The starting design was a 70-residue minibinder against large ribosomal subunit protein uL18. It sat with its third strand hydrogen-bonded to the target's sheet and its second helix lying across neighboring aromatic side chains.

Target sequence: MITKTSKNAARLKRHARVRAKLSGTAERPRLNVFRSNKHIYAQIIDDVNGVTLASASTLDKDLNVESTGDTSAATKVGELVAKRAAEKGISDVVFDRGGYLYHGRVKALADAAREAGLKF

Starting binder: GLSLRERFELVLSGLEEYGWIIERLEVSKKRVIIEIEKPNGYRTTLIFPRKDSEMILQNLRDKLEDAKEQ

On that strand, the binder's Tyr42 and Thr44 engaged target Asp96, while Ile47 made backbone hydrogen bonds to target Gln43 and Thr52. Binder residues Leu46, Asn59, Leu60 and Lys63 gathered around target Phe34. Every structure and binding verdict here came from prediction, with nothing measured. Each variant was built on, and compared with, the best design so far, called the reference.

## Variant 1: I56M, K63A

Together, I56M and K63A were predicted to improve binding greatly, and this variant became the reference. In helix 2, Met56 kept isoleucine's contact with target Tyr41. Ala63 stayed against target Phe34 but gave up lysine's hydrogen bonds to target Arg35 and Tyr100, while binder Asn40 gained one to the target's Gly99 backbone. A small residue may fit better at 63, though neither mutation was tested alone here.

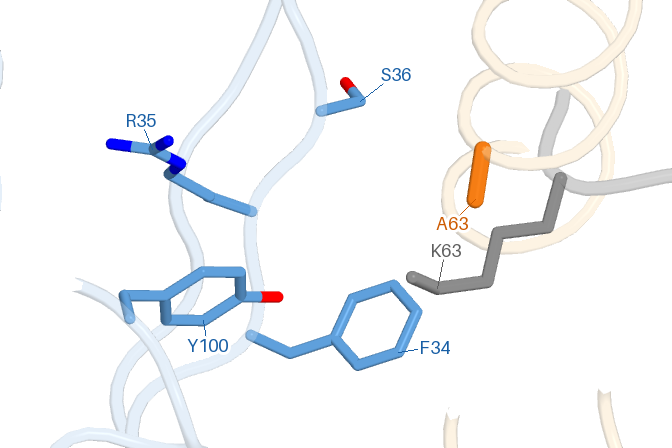
K63A beside target Phe34, Arg35, Ser36 and Tyr100, with the old side chain gray, the new one orange and target residues blue. Each close-up shows one of several predicted models, with close polar atoms joined by dashes; the discussion ignores those that don't recur across predictions.

## Variant 2: T45S, D52I

The calculation strongly disfavored T45S with D52I. Thr45 in strand 3 had hydrogen-bonded to target Lys21 and Arg30, and the binder's loop residue Asp52 had grazed target Ser55. The variant could not be placed reliably, so there were no new contacts to explain the drop.

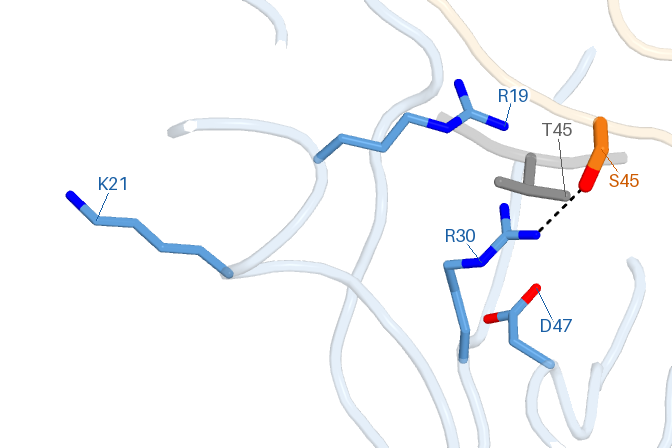
T45S near target Arg19, Lys21, Arg30 and Asp47.

## Variant 3: L12H, E37D, A63E

Combining L12H, E37D and A63E was expected to reduce affinity sharply. The binder's His12 had no stable partner, and Asp37 preserved a salt bridge to target Arg14. Glu63 lost alanine's packing against target Phe34, suggesting that a carboxylate suited this aromatic patch poorly.

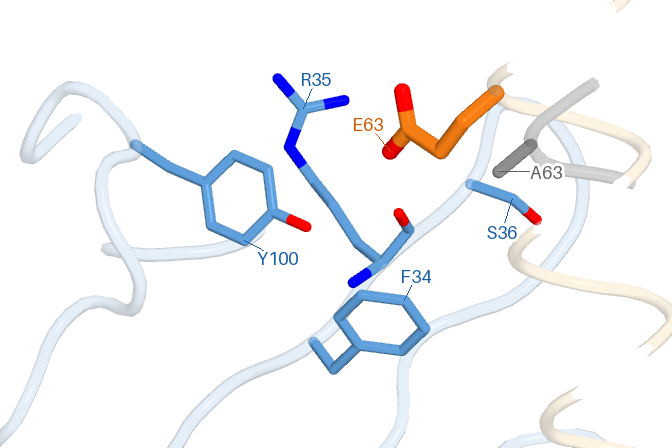
A63E with target Phe34, Arg35, Ser36 and Tyr100.

## Variant 4: L12A, E23R, D66E

L12A, E23R and D66E were predicted to be very harmful as a set. The first two removed only glancing contacts. In helix 2, Glu66 still bonded to the backbone of target Asn37 but lost aspartate's bond to its side chain, and binder Ala63 left target Phe34. The extra methylene may have disturbed the helix's seating.

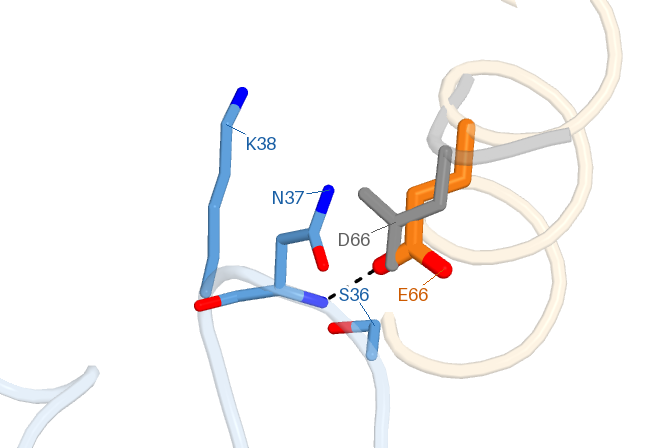
D66E beside target Ser36, Asn37 and Lys38.

## Variant 5: L12F, N40T, D66L

The trio L12F, N40T and D66L was predicted to impair binding severely. Binder Phe12 found no lasting contact, and Thr40 dropped the loop's hydrogen bond to target Gly99. Leu66, with no polar side chain, merely brushed target Asn37. Losing hydrogen bonds at both sites plausibly contributed.

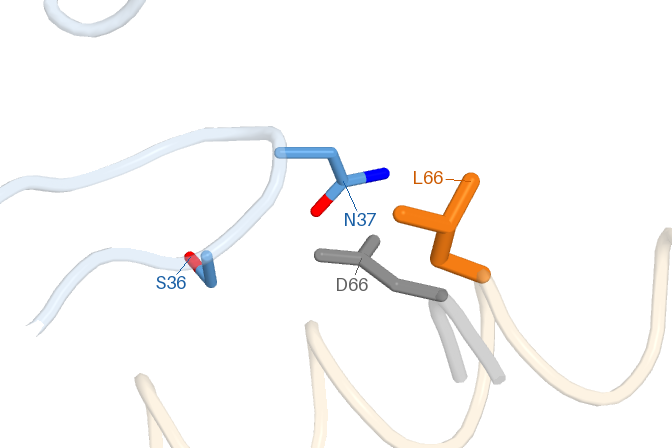
D66L next to target Ser36 and Asn37.

## Variant 6: T45S, D52K, N59H

T45S, D52K and N59H were expected to enhance affinity, and all three were carried forward. Binder Ser45 kept threonine's hydrogen bonds, and Lys52 remained peripheral. In helix 2, Asn59 had touched only target Phe34, whereas His59 also packed against the target's His39, Ile40, Tyr41 and Leu59 and hydrogen-bonded to its Ser57. A ring that can both pack and hydrogen-bond seemed the likeliest contributor, although it was not isolated.

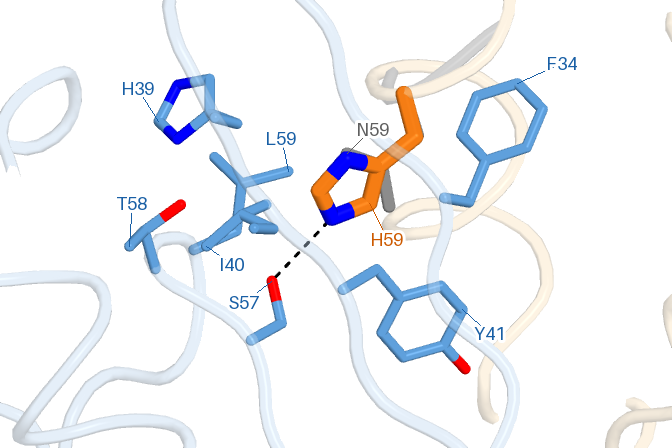
N59H among target Phe34, His39, Ile40, Tyr41, Ser57 and Leu59.

## Variant 7: E23R, Y42S

Pairing E23R with Y42S was predicted to diminish binding. Neither residue at binder position 23 held a contact. Tyr42 had bonded to target Asp96 and covered target Gly98 and Gly99, but serine reached only the Gly98 backbone. The binder shifted and its Thr44 lost bonds to target Arg30 and Asp96, so the ring probably helped position strand 3.

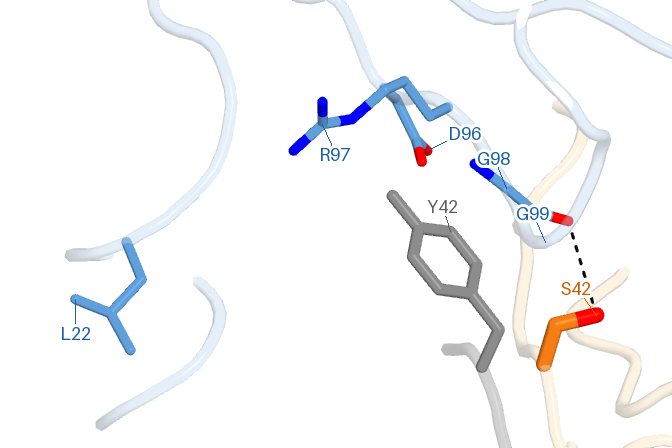
Y42S near target Asp96, Arg97, Gly98 and Gly99.

## Variant 8: S45K, D66T

S45K plus D66T was disfavored by the calculation. Binder Lys45 lost serine's hydrogen bond to target Lys21 and brought a positive charge to an already basic spot. Binder Thr66 kept the bond to target Asn37's backbone but not to its side chain. Either change could have been costly.

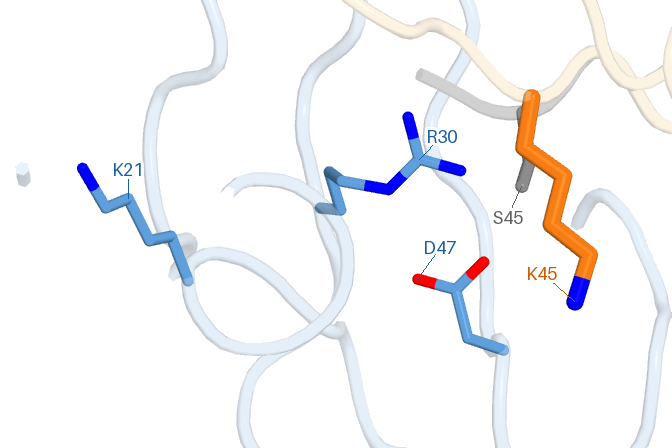
S45K with target Lys21, Arg30 and Asp47.

## Variant 9: I21V, K38D

With I21V and K38D, affinity was expected to fall. The smaller Val21 in strand 1 no longer rested on target Arg11. In strand 2, Lys38 had donated hydrogen bonds to target Tyr100 and the Gly98 backbone, a job that the short, acidic aspartate apparently could not take over.

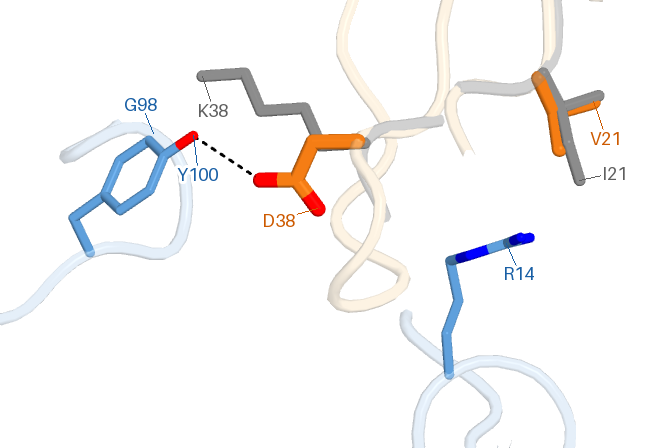
K38D and I21V near target Arg14, Gly98 and Tyr100, with the old binder overlaid on the new pose.

## Variant 10: E9K, E23D

E9K and E23D were predicted to be harmless but offered no gain, so the reference stood. Binder position 9 stayed off the interface, and Asp23 only skimmed target His15 where glutamate had held no contact. There was seemingly little to lose.

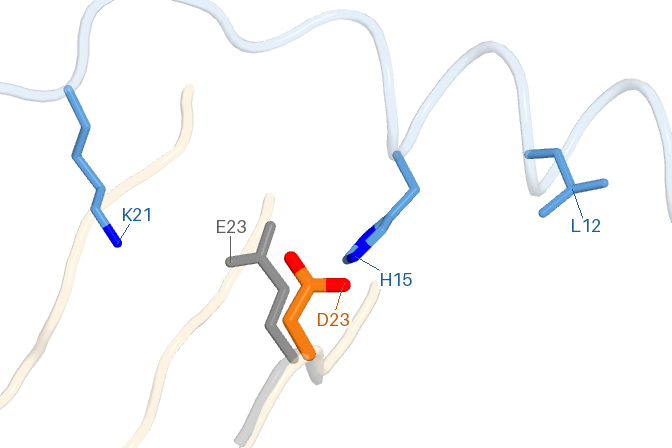
E23D near target Leu12, His15 and Lys21.

## Variant 11: N40Y, M56W

Introducing N40Y and M56W was predicted to diminish binding drastically. Binder Asn40 had bonded to target Gly99, and Met56 had lain against target Phe34 and Tyr41. Bulky rings may have crowded either site, but no dependable pose emerged to check this.

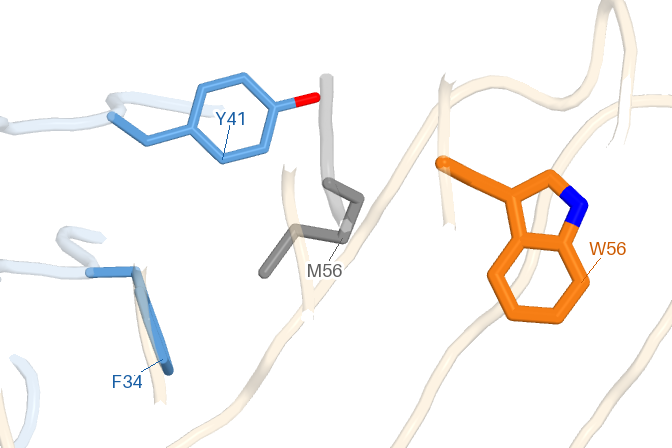
M56W overlaid on the reference pose, beside target Phe34 and Tyr41.

## Variant 12: E16H, I47V

E16H with I47V left predicted binding about the same, and neither was kept. His16 in helix 1 picked up a contact with target Lys4. Binder Val47 retained the backbone bonds and the packing against target Ile45, Gly50 and Val51, so either branched hydrophobe appeared adequate.

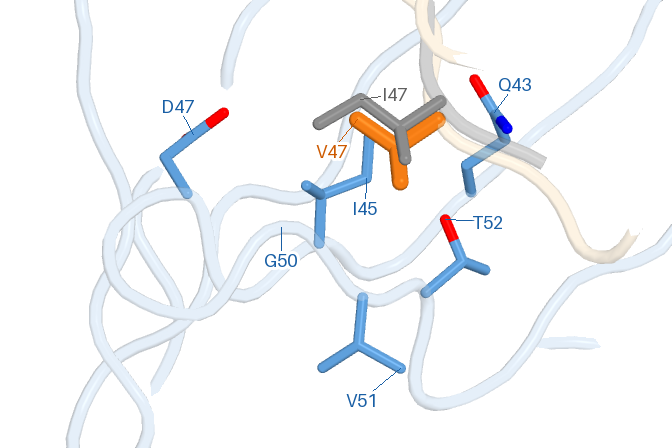
I47V among target Gln43, Ile45, Gly50, Val51 and Thr52.

## Variant 13: I21D, S45Q, D62K

I21D, S45Q and D62K were heavily disfavored by the calculation. In the reference, binder Ile21 had leaned on target Arg11, Ser45 had bonded to target Lys21, and Asp62 had been marginal. The variant's placement was too uncertain to show which change mattered.

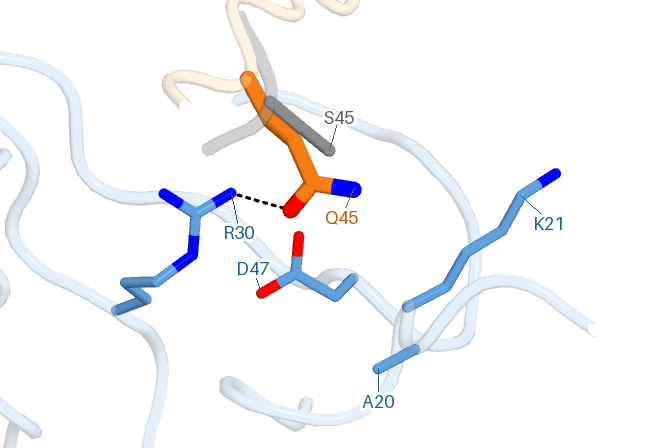
S45Q near target Ala20, Lys21, Arg30 and Asp47.

## Variant 14: I36H, S45N

I36H and S45N were predicted to boost binding, giving a new reference. His36 in strand 2 lost isoleucine's faint touch on target Phe34. Binder Asn45 kept serine's hydrogen bonds and added packing against target Lys21, which also gained a salt bridge from binder Glu23. Closer engagement of that lysine may have outweighed hydrogen bonds lost to target Tyr100 and Asn32.

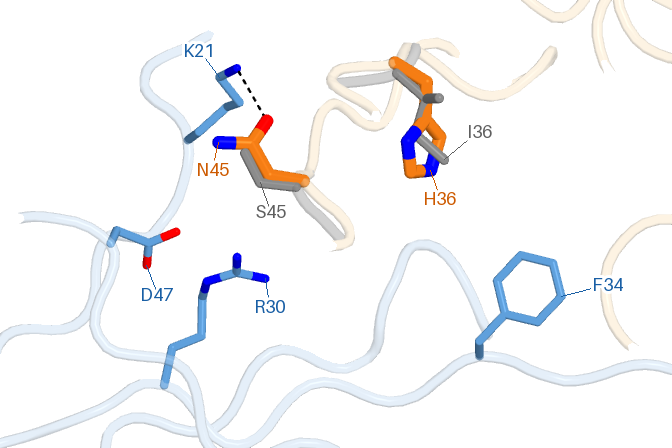
S45N and I36H with target Lys21, Arg30, Phe34 and Asp47.

## Variant 15: A63L, D66N

A63L alongside D66N was expected to reduce affinity greatly. Binder Ala63 had sat against target Phe34, and Asp66 had gripped target Asn37. Added bulk or lost charge could have unseated helix 2, though without a trustworthy pose this remained a guess.

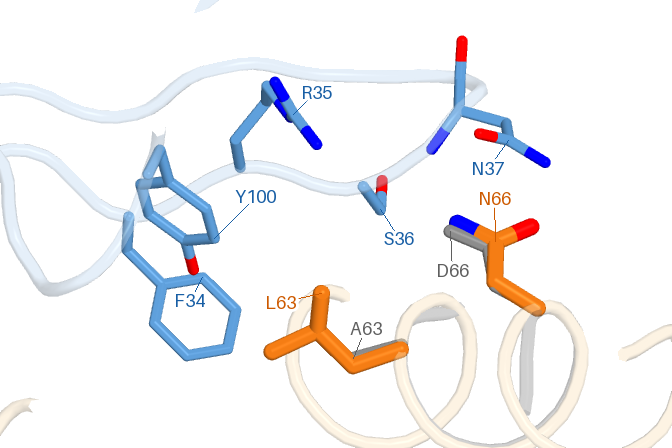
D66N and A63L overlaid on the reference pose, near target Phe34, Ser36, Asn37 and Tyr100.

## Variant 16: N45S, M56I

The reversions N45S and M56I were predicted to be neutral, and the reference was unchanged. Binder Ser45 bonded to target Arg30 in place of Lys21, while Ile56 kept target Tyr41 but lost Phe34. This tolerance argued against crediting Asn45 or Met56 alone for the earlier gains.

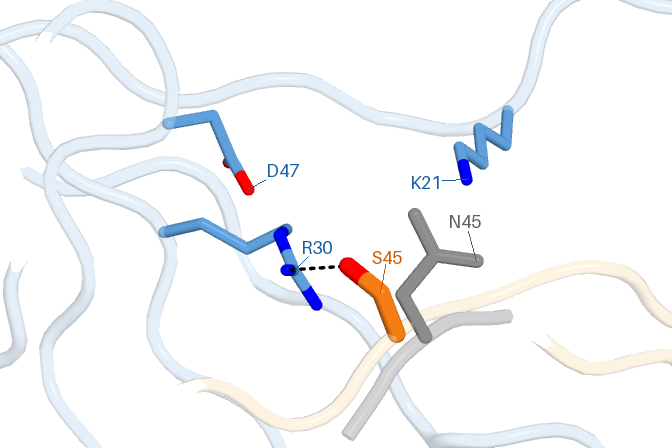
N45S beside target Lys21, Arg30 and Asp47.

## Variant 17: E37H, L60G

E37H and L60G were predicted to impair binding. Binder His37 traded a salt bridge with target Arg14 for packing against target Leu12. Gly60 lost leucine's contact with target Phe34, as did binder Met56, and glycine's flexibility may also have loosened helix 2.

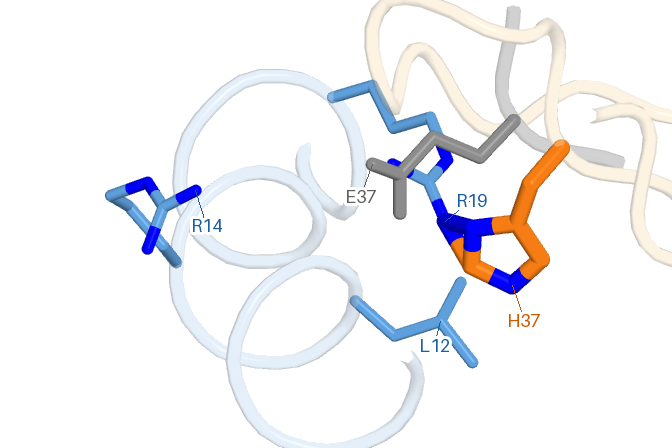
E37H near target Leu12, Arg14 and Arg19.

## What the predictions favored

Variant 14 was the best overall, with predicted binding far better than the start. It carried I36H, T45N, D52K, I56M, N59H and K63A.

Final binder: GLSLRERFELVLSGLEEYGWIIERLEVSKKRVIIEHEKPNGYRTNLIFPRKKSEMMLQHLRDALEDAKEQ

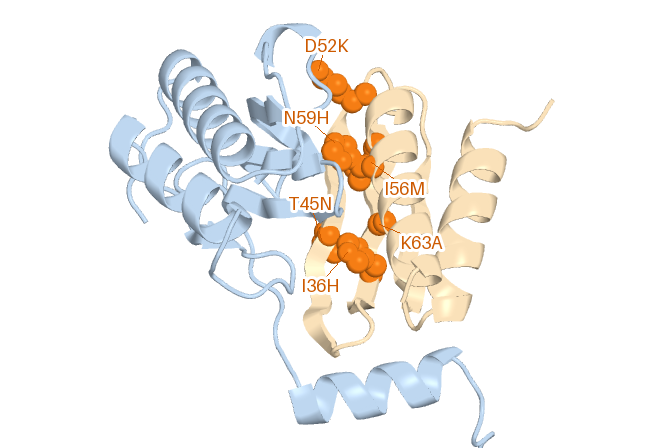
The final complex, with the target pale blue, the binder pale orange and side chains that differ from the start as orange spheres.

Along binder strand 3, the predictions favored tyrosine at 42 and threonine at 44 facing target Asp96, a compact neutral polar residue at 45, and isoleucine or valine at 47. Around target Phe34 and Tyr41, they favored a binder with hydrophobic residues at 46, 56 and 60, histidine at 59 and alanine at 63. At the rim, the preferred designs kept binder Glu37 for target Arg14, binder Lys38 and Asn40 for the target's Gly98 and Gly99, and binder Asp66 for target Asn37.

The calculation disfavored variants that shrank binder position 21, 42 or 60, placed glutamate or leucine at 63, put tryptophan at 56 or a long side chain at 45, or replaced those rim residues. Because the mutations always came in groups, each preference is an inference about predicted binding.